# Fitting a minibinder to a PD-(D/E)XK nuclease superfamily protein

How can a small helical protein cover an oily surface while satisfying the charges around it? This site, on a PD-(D/E)XK nuclease superfamily protein from Actinomycetes, mixes aromatic and aliphatic side chains with glutamates, arginines and exposed loop backbone. The binder has 82 residues in three helices.

Target sequence: MTADPRSFVRPDGTFDLPKMISEFTEFWMEHGEFLTSRDYYHEAAPQLVLMGFLQRVVNGGGYVDREYGVGTGRTDLLIRWPHTAEDGTRRLQREALELKVWREGRADPLRAGLGQLDRYLDRLGLATGVLVIFDQRPNAEDIVERTVITTATSPAGRTVTLVRA

Starting binder: MRRFRYTYEELAEQLKNMIELANERIRRLKEKNGGEVTDEEIFDELFDIIEQMIDIYFFAEDNGIDISELKELLRERFRRLR

Predicted complex (target, then binder):
């Protein structure tokens, strides 16, 4: 059985994080440049595009908690997806994302971001999570070429999802 | 059925108004703060607008509204005002 093409809920009631990430990257490749264009916006924040996308995806079924690191450029997201297991027990799925923006004059935030994600996952007691790096350098590759989903190994030895956008 | 008679002009005007509102909110915040804003302040001020704009894009796709034409109409509206 397959879920509704636009549904992010698996048959067992859990949230399909990989599908959400895949659909976000397609949305980002098509709309991200327009939604962050300085031709129209006085301030552009690519994190907002993901946060708004995610909020739409979870509405009616879940929650997105947002936490900002003062002076660190860190944005921590926690998806909380309540659902009912087959035995009737209420469960809470939690999925963690760390968001970083790569700006001109700064080093690739990959290593720092993986360390920050490890600390976030340790605090939550989670085995894995997602690191998203938005490349906002003036000389970044074209949005279609640079938007990619892969994996990385964190300093703590976790295999995590890495999204460059 | 009546929802599918919705025109590109109405959606483009809605998107334009949202962009203008976002910029007005940022302008006011910068005046209050002496010319600068933090990422956190931007997030707090603009989240609801961005969420609504994303909803419009999904609505357009769900109803067979050509996103490229919608973006072009939006560009024309900003050119007329600049």
């Amino acid at each position: 059985m397959t879920a509704d093409p636009r549904s992010f809920v698996r048959p067992d009631g859990t949230f399909d994080l990989p599908k959400m990430i895949s659909e976000f990257t397609e949305f980002w490749m098509e709309h991200g440049e327009f939604l962050t264009s300085r031709d129209y916006y006085h301030e552009a924040a690519p994190q907002l595009v993901l946060m708004g996308f995610l909020q739409r995806v979870v509405n009616g079924g879940g929650y997105v908690d947002r936490e900002y690191g003062v002076g660190t450029g860190r944005t921590d997201l926690l998806i909380r997806w309540p659902h009912t297991a087959e035995d009737g027990t209420r469960r809470l799925q939690r999925e963690a994302l760390e968001l970083k923006v790569w700006r001109e004059g700064r080093a690739d935030p990959l290593r720092a971001g993986l360390g920050q994600l490890d600390r976030y996952l340790d605090r939550l007691g989670l085995a894995t999570g997602v690191l998203v790096i938005f490349d906002q350098r003036p000389n970044a590759e074209d949005i279609v070429e640079r938007t990619v989903i892969t994996t990385a190994t964190s300093p703590a030895g976790r295999t995590v999802t890495l999204v460059r956008a | 059925m009546r929802r599918f008679r919705y025109t590109y002009e109405e959606l483009a005007e809605q998107l334009k108004n949202m962009i203008e509102l976002a910029n007005e909110r940022i302008r006011r915040l910068k005046e209050k703060n002496g010319g600068e804003v933090t990422d956190e302040e931007i997030f707090d001020e603009l989240f609801d607008i961005i969420e609504q704009m994303i909803d419009i894009y999904f609505f357009a796709e769900d109803n067979g509204i050509d996103i490229s034409e919608l973006k072009e109409l939006l560009r024309e509206r900003f050119r007329r005002l600049r």

All structures and binding outcomes here come from computer prediction, not measurement. Each mutant is built on the current lead, the best design so far, and compared with it. Replacements always refer to the binder.

## Asn23Glu + Phe59His + Glu61Leu + Lys71Phe

Does this mutant clear the bar set by the starting design?

Prediction: No, it falls far short, and cannot be placed reliably on the target. In the lead, binder Asn23 hydrogen-bonds to the backbone of target Tyr40 and His42, while binder Glu61 and Lys71 bond to target His31. Those bonds are at risk, but the cause remains unclear.

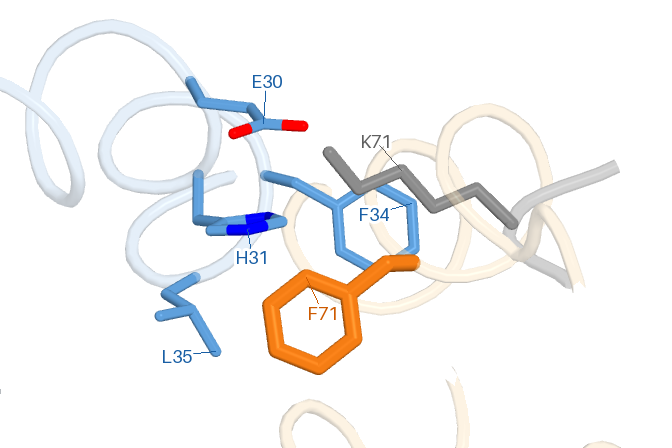
Lys71Phe, overlaid on the earlier design's pose near target His31 and Phe34, with the old side chain gray, the new one orange and target residues blue. In every panel, a dashed line is a polar contact in that particular model; the text counts only contacts that most of the models share.

## Phe43Tyr + Lys71Pro + Arg82Lys

Is this mutant a stronger binder?

Prediction: No, it is weaker. Binder Tyr43 adds a hydrogen bond to target Gln47, but Pro71 gives up those to target Glu30 and His31, and Lys82 no longer holds target Asp39. Proline may also strain helix 3.

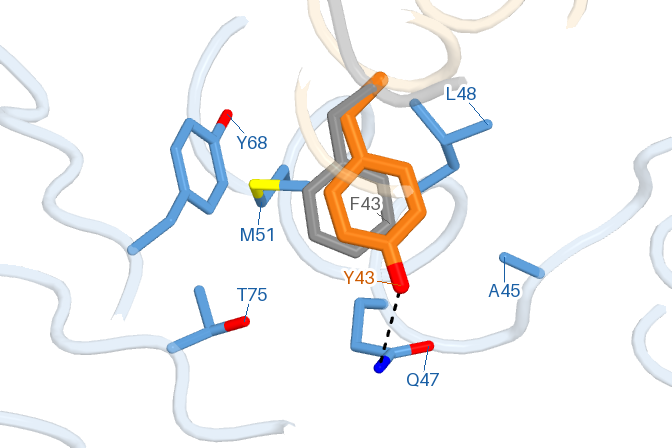
Phe43Tyr beside target Gln47, Leu48, Met51 and Tyr68.

## Met1His + Phe43Leu + Ile67Val + Leu74Val

Would dropping this mutant mean missing a better binder?

Prediction: Yes, it binds better and becomes the current lead. On helix 2, Leu43 keeps target Gln47, Leu48 and Tyr68 while releasing Ala45 and Met51. The helix 3 valines still touch target His31 and Phe34, and His1 has no steady partner. Smaller side chains may let the helices settle closer, since binder Met53 now reaches target Leu35.

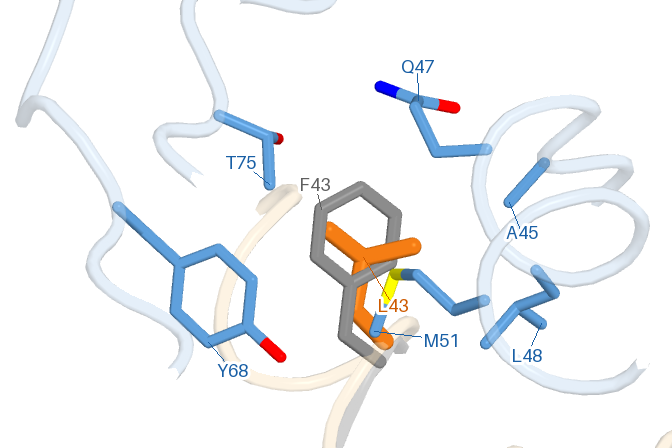
Phe43Leu among target Gln47, Leu48 and Tyr68.

## Phe47Pro + Phe58Tyr + Lys71Tyr

Would this mutant be a step backward?

Prediction: Yes, binding worsens. Binder Pro47 loses target Gly52 and Arg66 and could bend helix 2. Binder Tyr58 leaves target Phe27 and Phe53, perhaps because its hydroxyl suits that oily patch poorly.

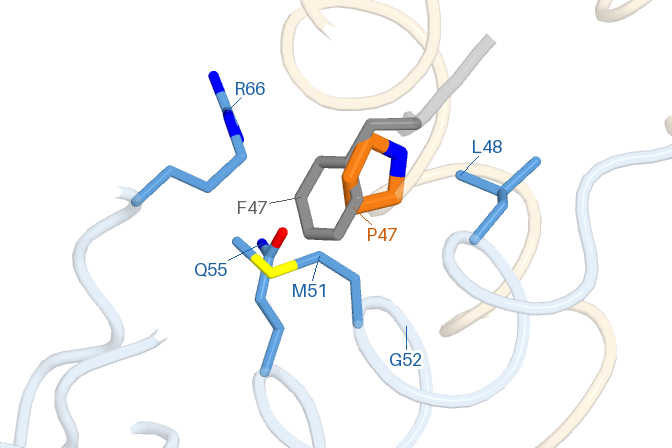
Phe47Pro near target Leu48, Met51, Gln55 and Arg66.

## Leu15Phe + Ile54Val + Lys71Phe

Does this mutant make the association less stable?

Prediction: Yes, it becomes less stable. Both new phenylalanines touch target Phe34 and Leu35, but the shorter binder Val54 loses target Phe27 and Val49. Packing gained at the edge may not repay a gap in the center.

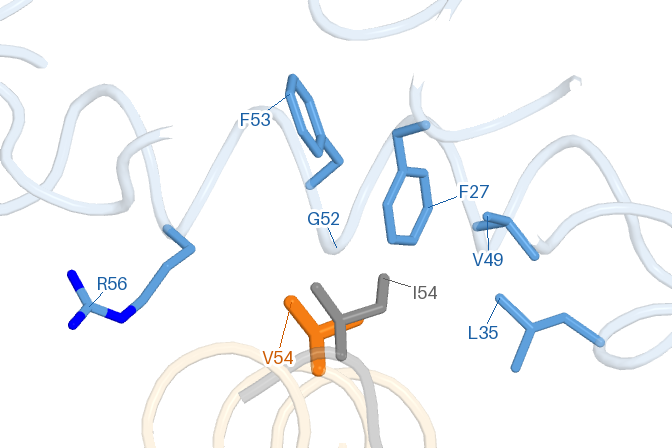
Ile54Val near target Phe27, Val49, Gly52 and Arg56.

## Ala22Asp + Glu61Asp + Arg75Glu

Does this mutant have better affinity than the current lead?

Prediction: No, much poorer. Binder Glu75 forms a salt bridge with target Arg38 but leaves Tyr40, and binder Asp22 loses target Tyr41. Binder Ile26 and Val37 also release target Glu43, suggesting a looser hold on that whole loop.

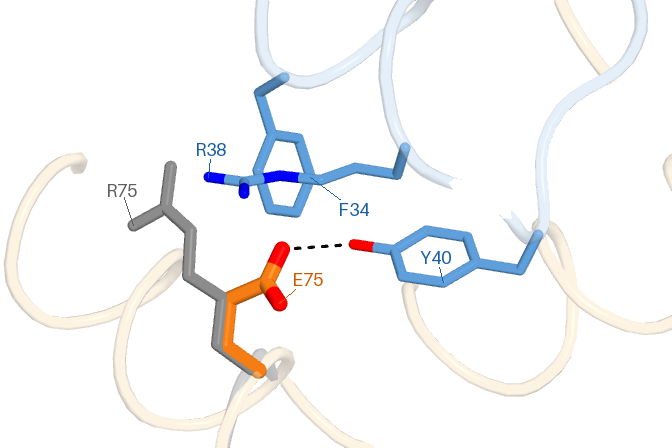
Arg75Glu beside target Phe34, Arg38 and Tyr40.

## Ile42Tyr + Ile50Met + Phe58Asp + Arg82Trp

Is this mutant at least as good as the current lead?

Prediction: No, it is far worse, with no dependable bound arrangement. One suspect is binder Asp58, which puts a charge where a ring lay against target Phe27 and Phe53, but the four replacements cannot be separated.

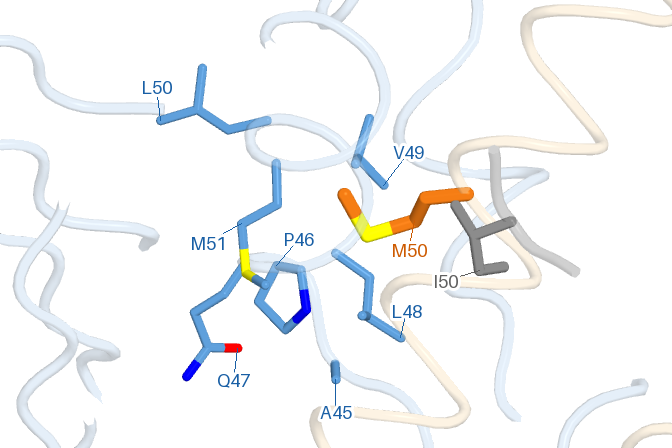
Ile50Met, overlaid on the earlier design's pose near target Leu48 and Val49.

## Lys30Glu + Asp44Ala + Leu46Phe + Phe47Ile

Does this mutant bind more strongly?

Prediction: No, far more weakly, and its position on the target is uncertain. In the lead, binder Lys30 pairs with target Glu43, so a glutamate there could turn attraction into repulsion. Binder Ala44 also cannot make aspartate's hydrogen bond to target Tyr68.

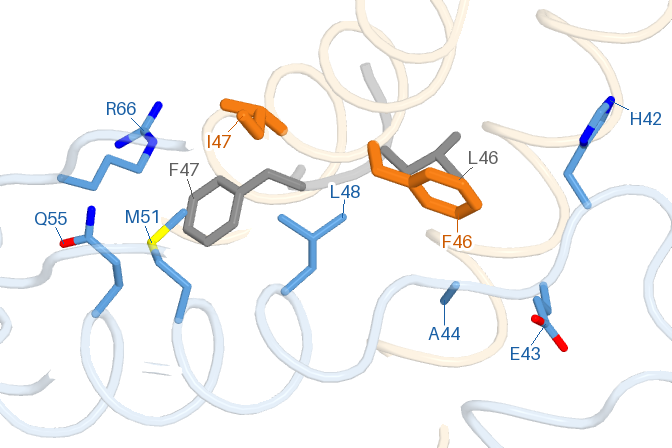
Phe47Ile and Leu46Phe near target Glu43, Leu48 and Met51.

## Ile50Met + Phe78Tyr

Would setting this mutant aside cost us a better binder?

Prediction: Yes, binding improves, and it becomes the current lead. Where binder Ile50 touched only target Leu48, the longer, flexible methionine also reaches Leu35 and Val49. Binder Tyr78 keeps its predecessor's contact with target Tyr40. Fuller hydrophobic packing is a plausible explanation, though either replacement could contribute.

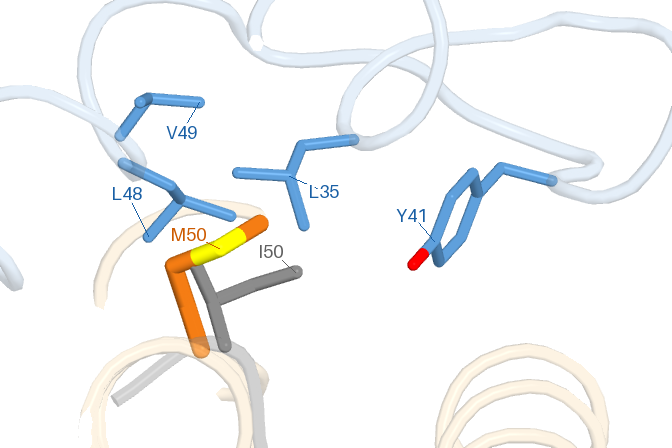
Ile50Met among target Leu35, Tyr41, Leu48 and Val49.

## Phe47Gln + Ser68Lys + Lys71Phe

Is this mutant a move in the wrong direction?

Prediction: Yes, binding declines. Binder Phe47 rested on target Met51, Gln55 and Arg66, whereas glutamine only grazes that surface. A new contact between binder Lys68 and target Glu30 apparently does not compensate.

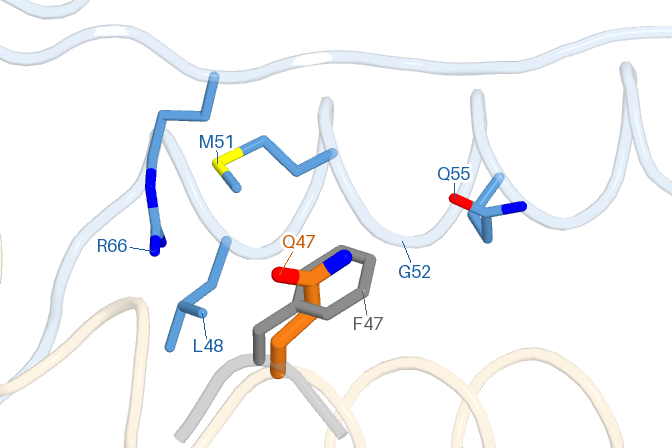
Phe47Gln near target Leu48, Met51 and Arg66.

## Asn23Asp + Lys71Phe

Does this mutant destabilize the complex?

Prediction: Yes, greatly. Binder Asp23 bonds to target His42 but loses asparagine's backbone bonds, and the salt bridge from binder Lys30 to target Glu43 disappears. Aspartate lacks the amide's hydrogen-bond donor, which may explain this. Binder Phe71 keeps the packing on target His31 and Phe34, without lysine's hydrogen bonds.

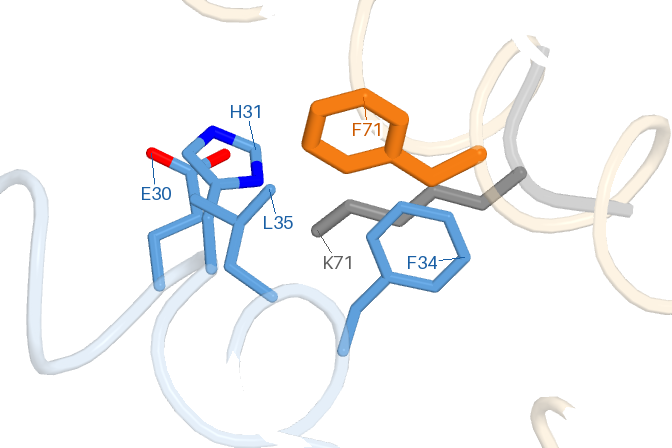
Lys71Phe beside target Glu30, His31 and Phe34.

## Ile42Ser + Glu51Val + Arg75Lys

Does this mutant improve on the current lead's affinity?

Prediction: No, affinity is much poorer. Binder Ser42 and Val37 both lose target Glu43, again suggesting that this loop needs support. Binder Val51 and Lys75 keep their old partners and gain others, so the contacts only partly explain the drop.

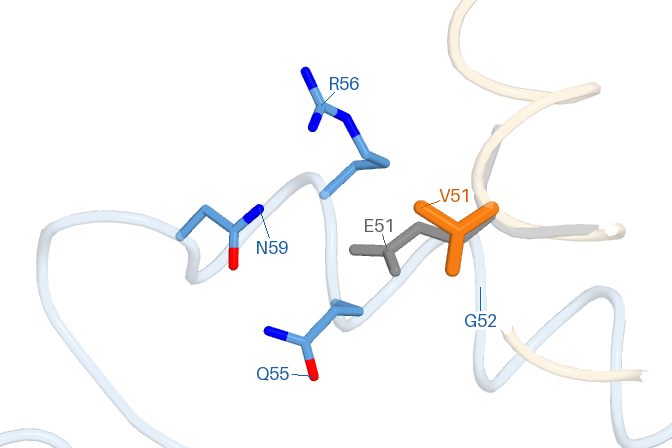
Glu51Val near target Gly52, Gln55 and Arg56.

## Val37Ile + Leu43Asp + Asp62Glu + Arg75Gln

Does this mutant measure up to the current lead?

Prediction: No, it falls short. Binder Asp43 hydrogen-bonds to target Tyr68, but its charge sits beside target Leu48 and Met51, where shedding water is probably costly. Binder Glu62 gains a salt bridge with target Arg56, while binder Ile37 and Gln75 lose target Glu43 and Phe34, respectively.

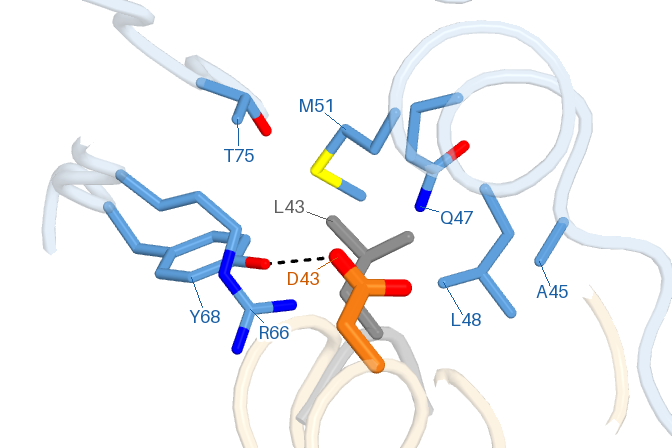
Leu43Asp among target Leu48, Met51 and Tyr68.

## Phe47Trp + Tyr57Val + Lys71Phe

Is this mutant a tighter binder?

Prediction: Yes, tighter, and it becomes the current lead. Binder Trp47 keeps target Met51 and Arg66, reaches Val64 and hydrogen-bonds to the Met51 backbone, something phenylalanine cannot do. Binder Val57 still covers target Phe27 and His31. Phe71 has also appeared in weaker mutants, so the gain may owe more to its companions.

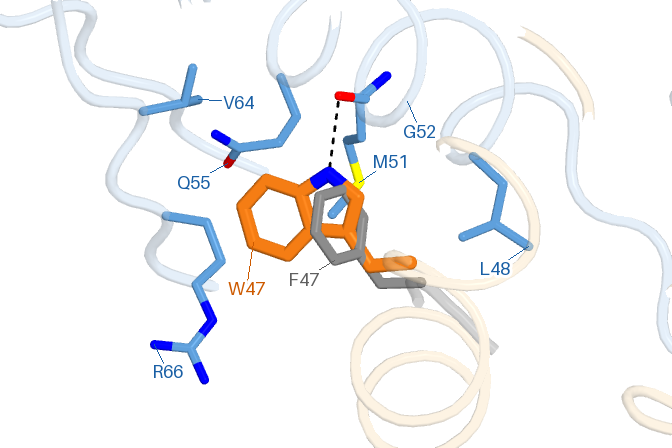
Phe47Trp against target Met51, Val64 and Arg66.

## Glu51Gln + Val57Tyr + Glu61Trp + Phe71Met

Would discarding this mutant mean overlooking a better binder?

Prediction: No, binding declines sharply. Binder Gln51 loses the hydrogen bond to target Asn59, and binder Trp61 gives up a salt bridge with target Arg6. Positions 57, 61 and 71 of the binder all leave target His31, suggesting that this end of the interface shifts.

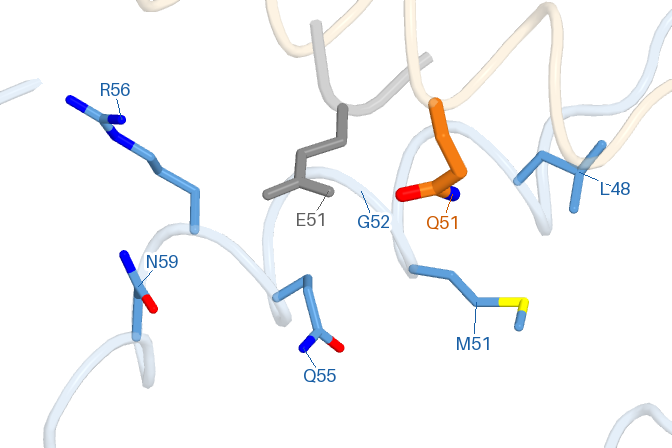
Glu51Gln near target Gln55, Arg56 and Asn59.

## Ile19Met + Phe71Val

Does this mutant set the design back?

Prediction: No, it is more like standing still, and the current lead stays. On helix 1, Met19 adds target Phe34 to its contacts with Tyr40 and Tyr41, while binder Val71 loses target His31. The two changes may cancel.

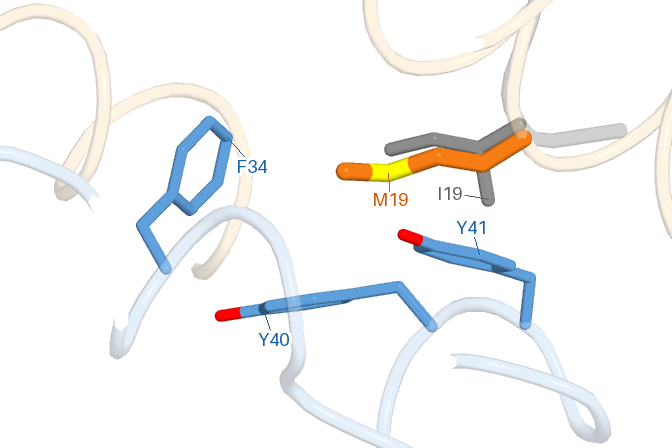
Ile19Met beside target Phe34, Tyr40 and Tyr41.

## Leu43Met + Leu46Tyr + Val57Phe

Is the association less stable with this mutant?

Prediction: Yes, far less. Binder Tyr46 trades target Leu48 for Tyr41, and binder Met43 loses target Met51. Although binder Phe57 gains partners, Trp47 loses its backbone bond and target Val64. The added bulk may displace helix 2.

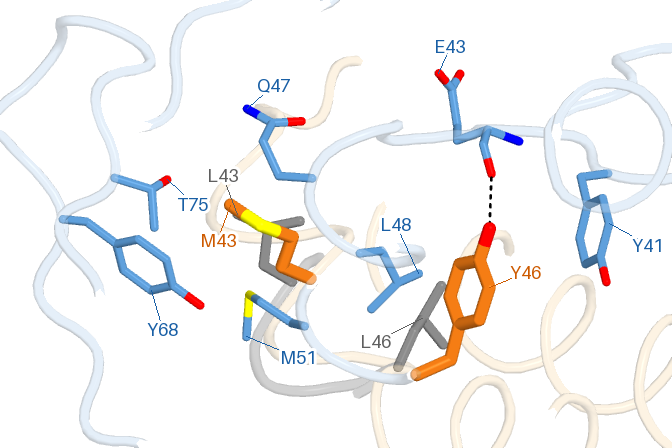
Leu43Met and Leu46Tyr near target Tyr41, Leu48 and Tyr68.

## Asn23Asp + Trp47Gln + Met53Ile

Does this mutant offer higher affinity?

Prediction: No, lower. Binder Asp23 has no steady partner, and binder Gln47 retains only target Met51. Binder Ile53 merely brushes target Tyr41, which methionine rested against. All three probably loosen the fit.

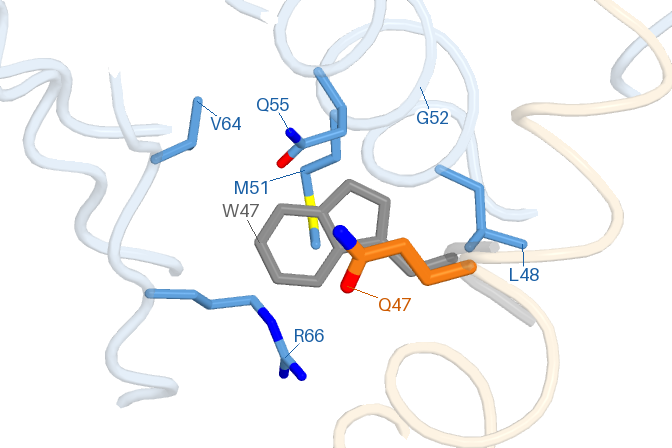
Trp47Gln near target Met51, Val64 and Arg66.

## The resulting design

The best design overall carries Met1His + Phe43Leu + Phe47Trp + Ile50Met + Tyr57Val + Ile67Val + Lys71Phe + Leu74Val + Phe78Tyr. It is predicted to bind far better than the starting design, with a confidently modelled interface.

Final binder: HRRFRYTYEELAEQLKNMIELANERIRRLKEKNGGEVTDEEILDELWDIMEQMIDIVFFAEDNGIDVSELFELVRERYRRLR

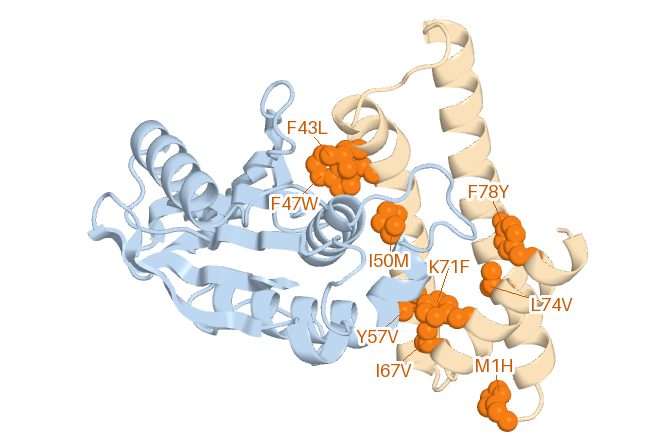
The final complex, with the target pale blue, the binder pale orange and side chains that differ from the start as orange spheres.

## What this target wants

Because replacements came in groups, preferences at single positions are inferences. The predictions favor a hydrophobic stripe along binder helix 2. Leu43 and Leu46 meet target Leu48, Met50 reaches target Leu35 and Val49, and Ile54 and Phe58 cover target Phe27 and Phe53. Binder position 47 suits a large aromatic residue, particularly tryptophan, which can also bond to the target backbone. On helix 3, nonpolar surface at 71, 74 and 78 covers target Phe34 and Tyr40.

Around this core, the predictions favor matched polar groups. Binder Asn23 holds the target loop's backbone, while binder Lys30 pairs with target Glu43 and Ile42 supports it. Acidic binder residues 44, 55, 61 and 62 meet target Arg66, Arg56 and Arg6.

The predictions argue against acids at binder positions 23, 30, 43 and 58, helical prolines, smaller residues at 47 or 54, and aromatic bulk at 46. A new salt bridge or hydrogen bond is not expected to help much if it comes at the cost of the central packing or the hold on the loop.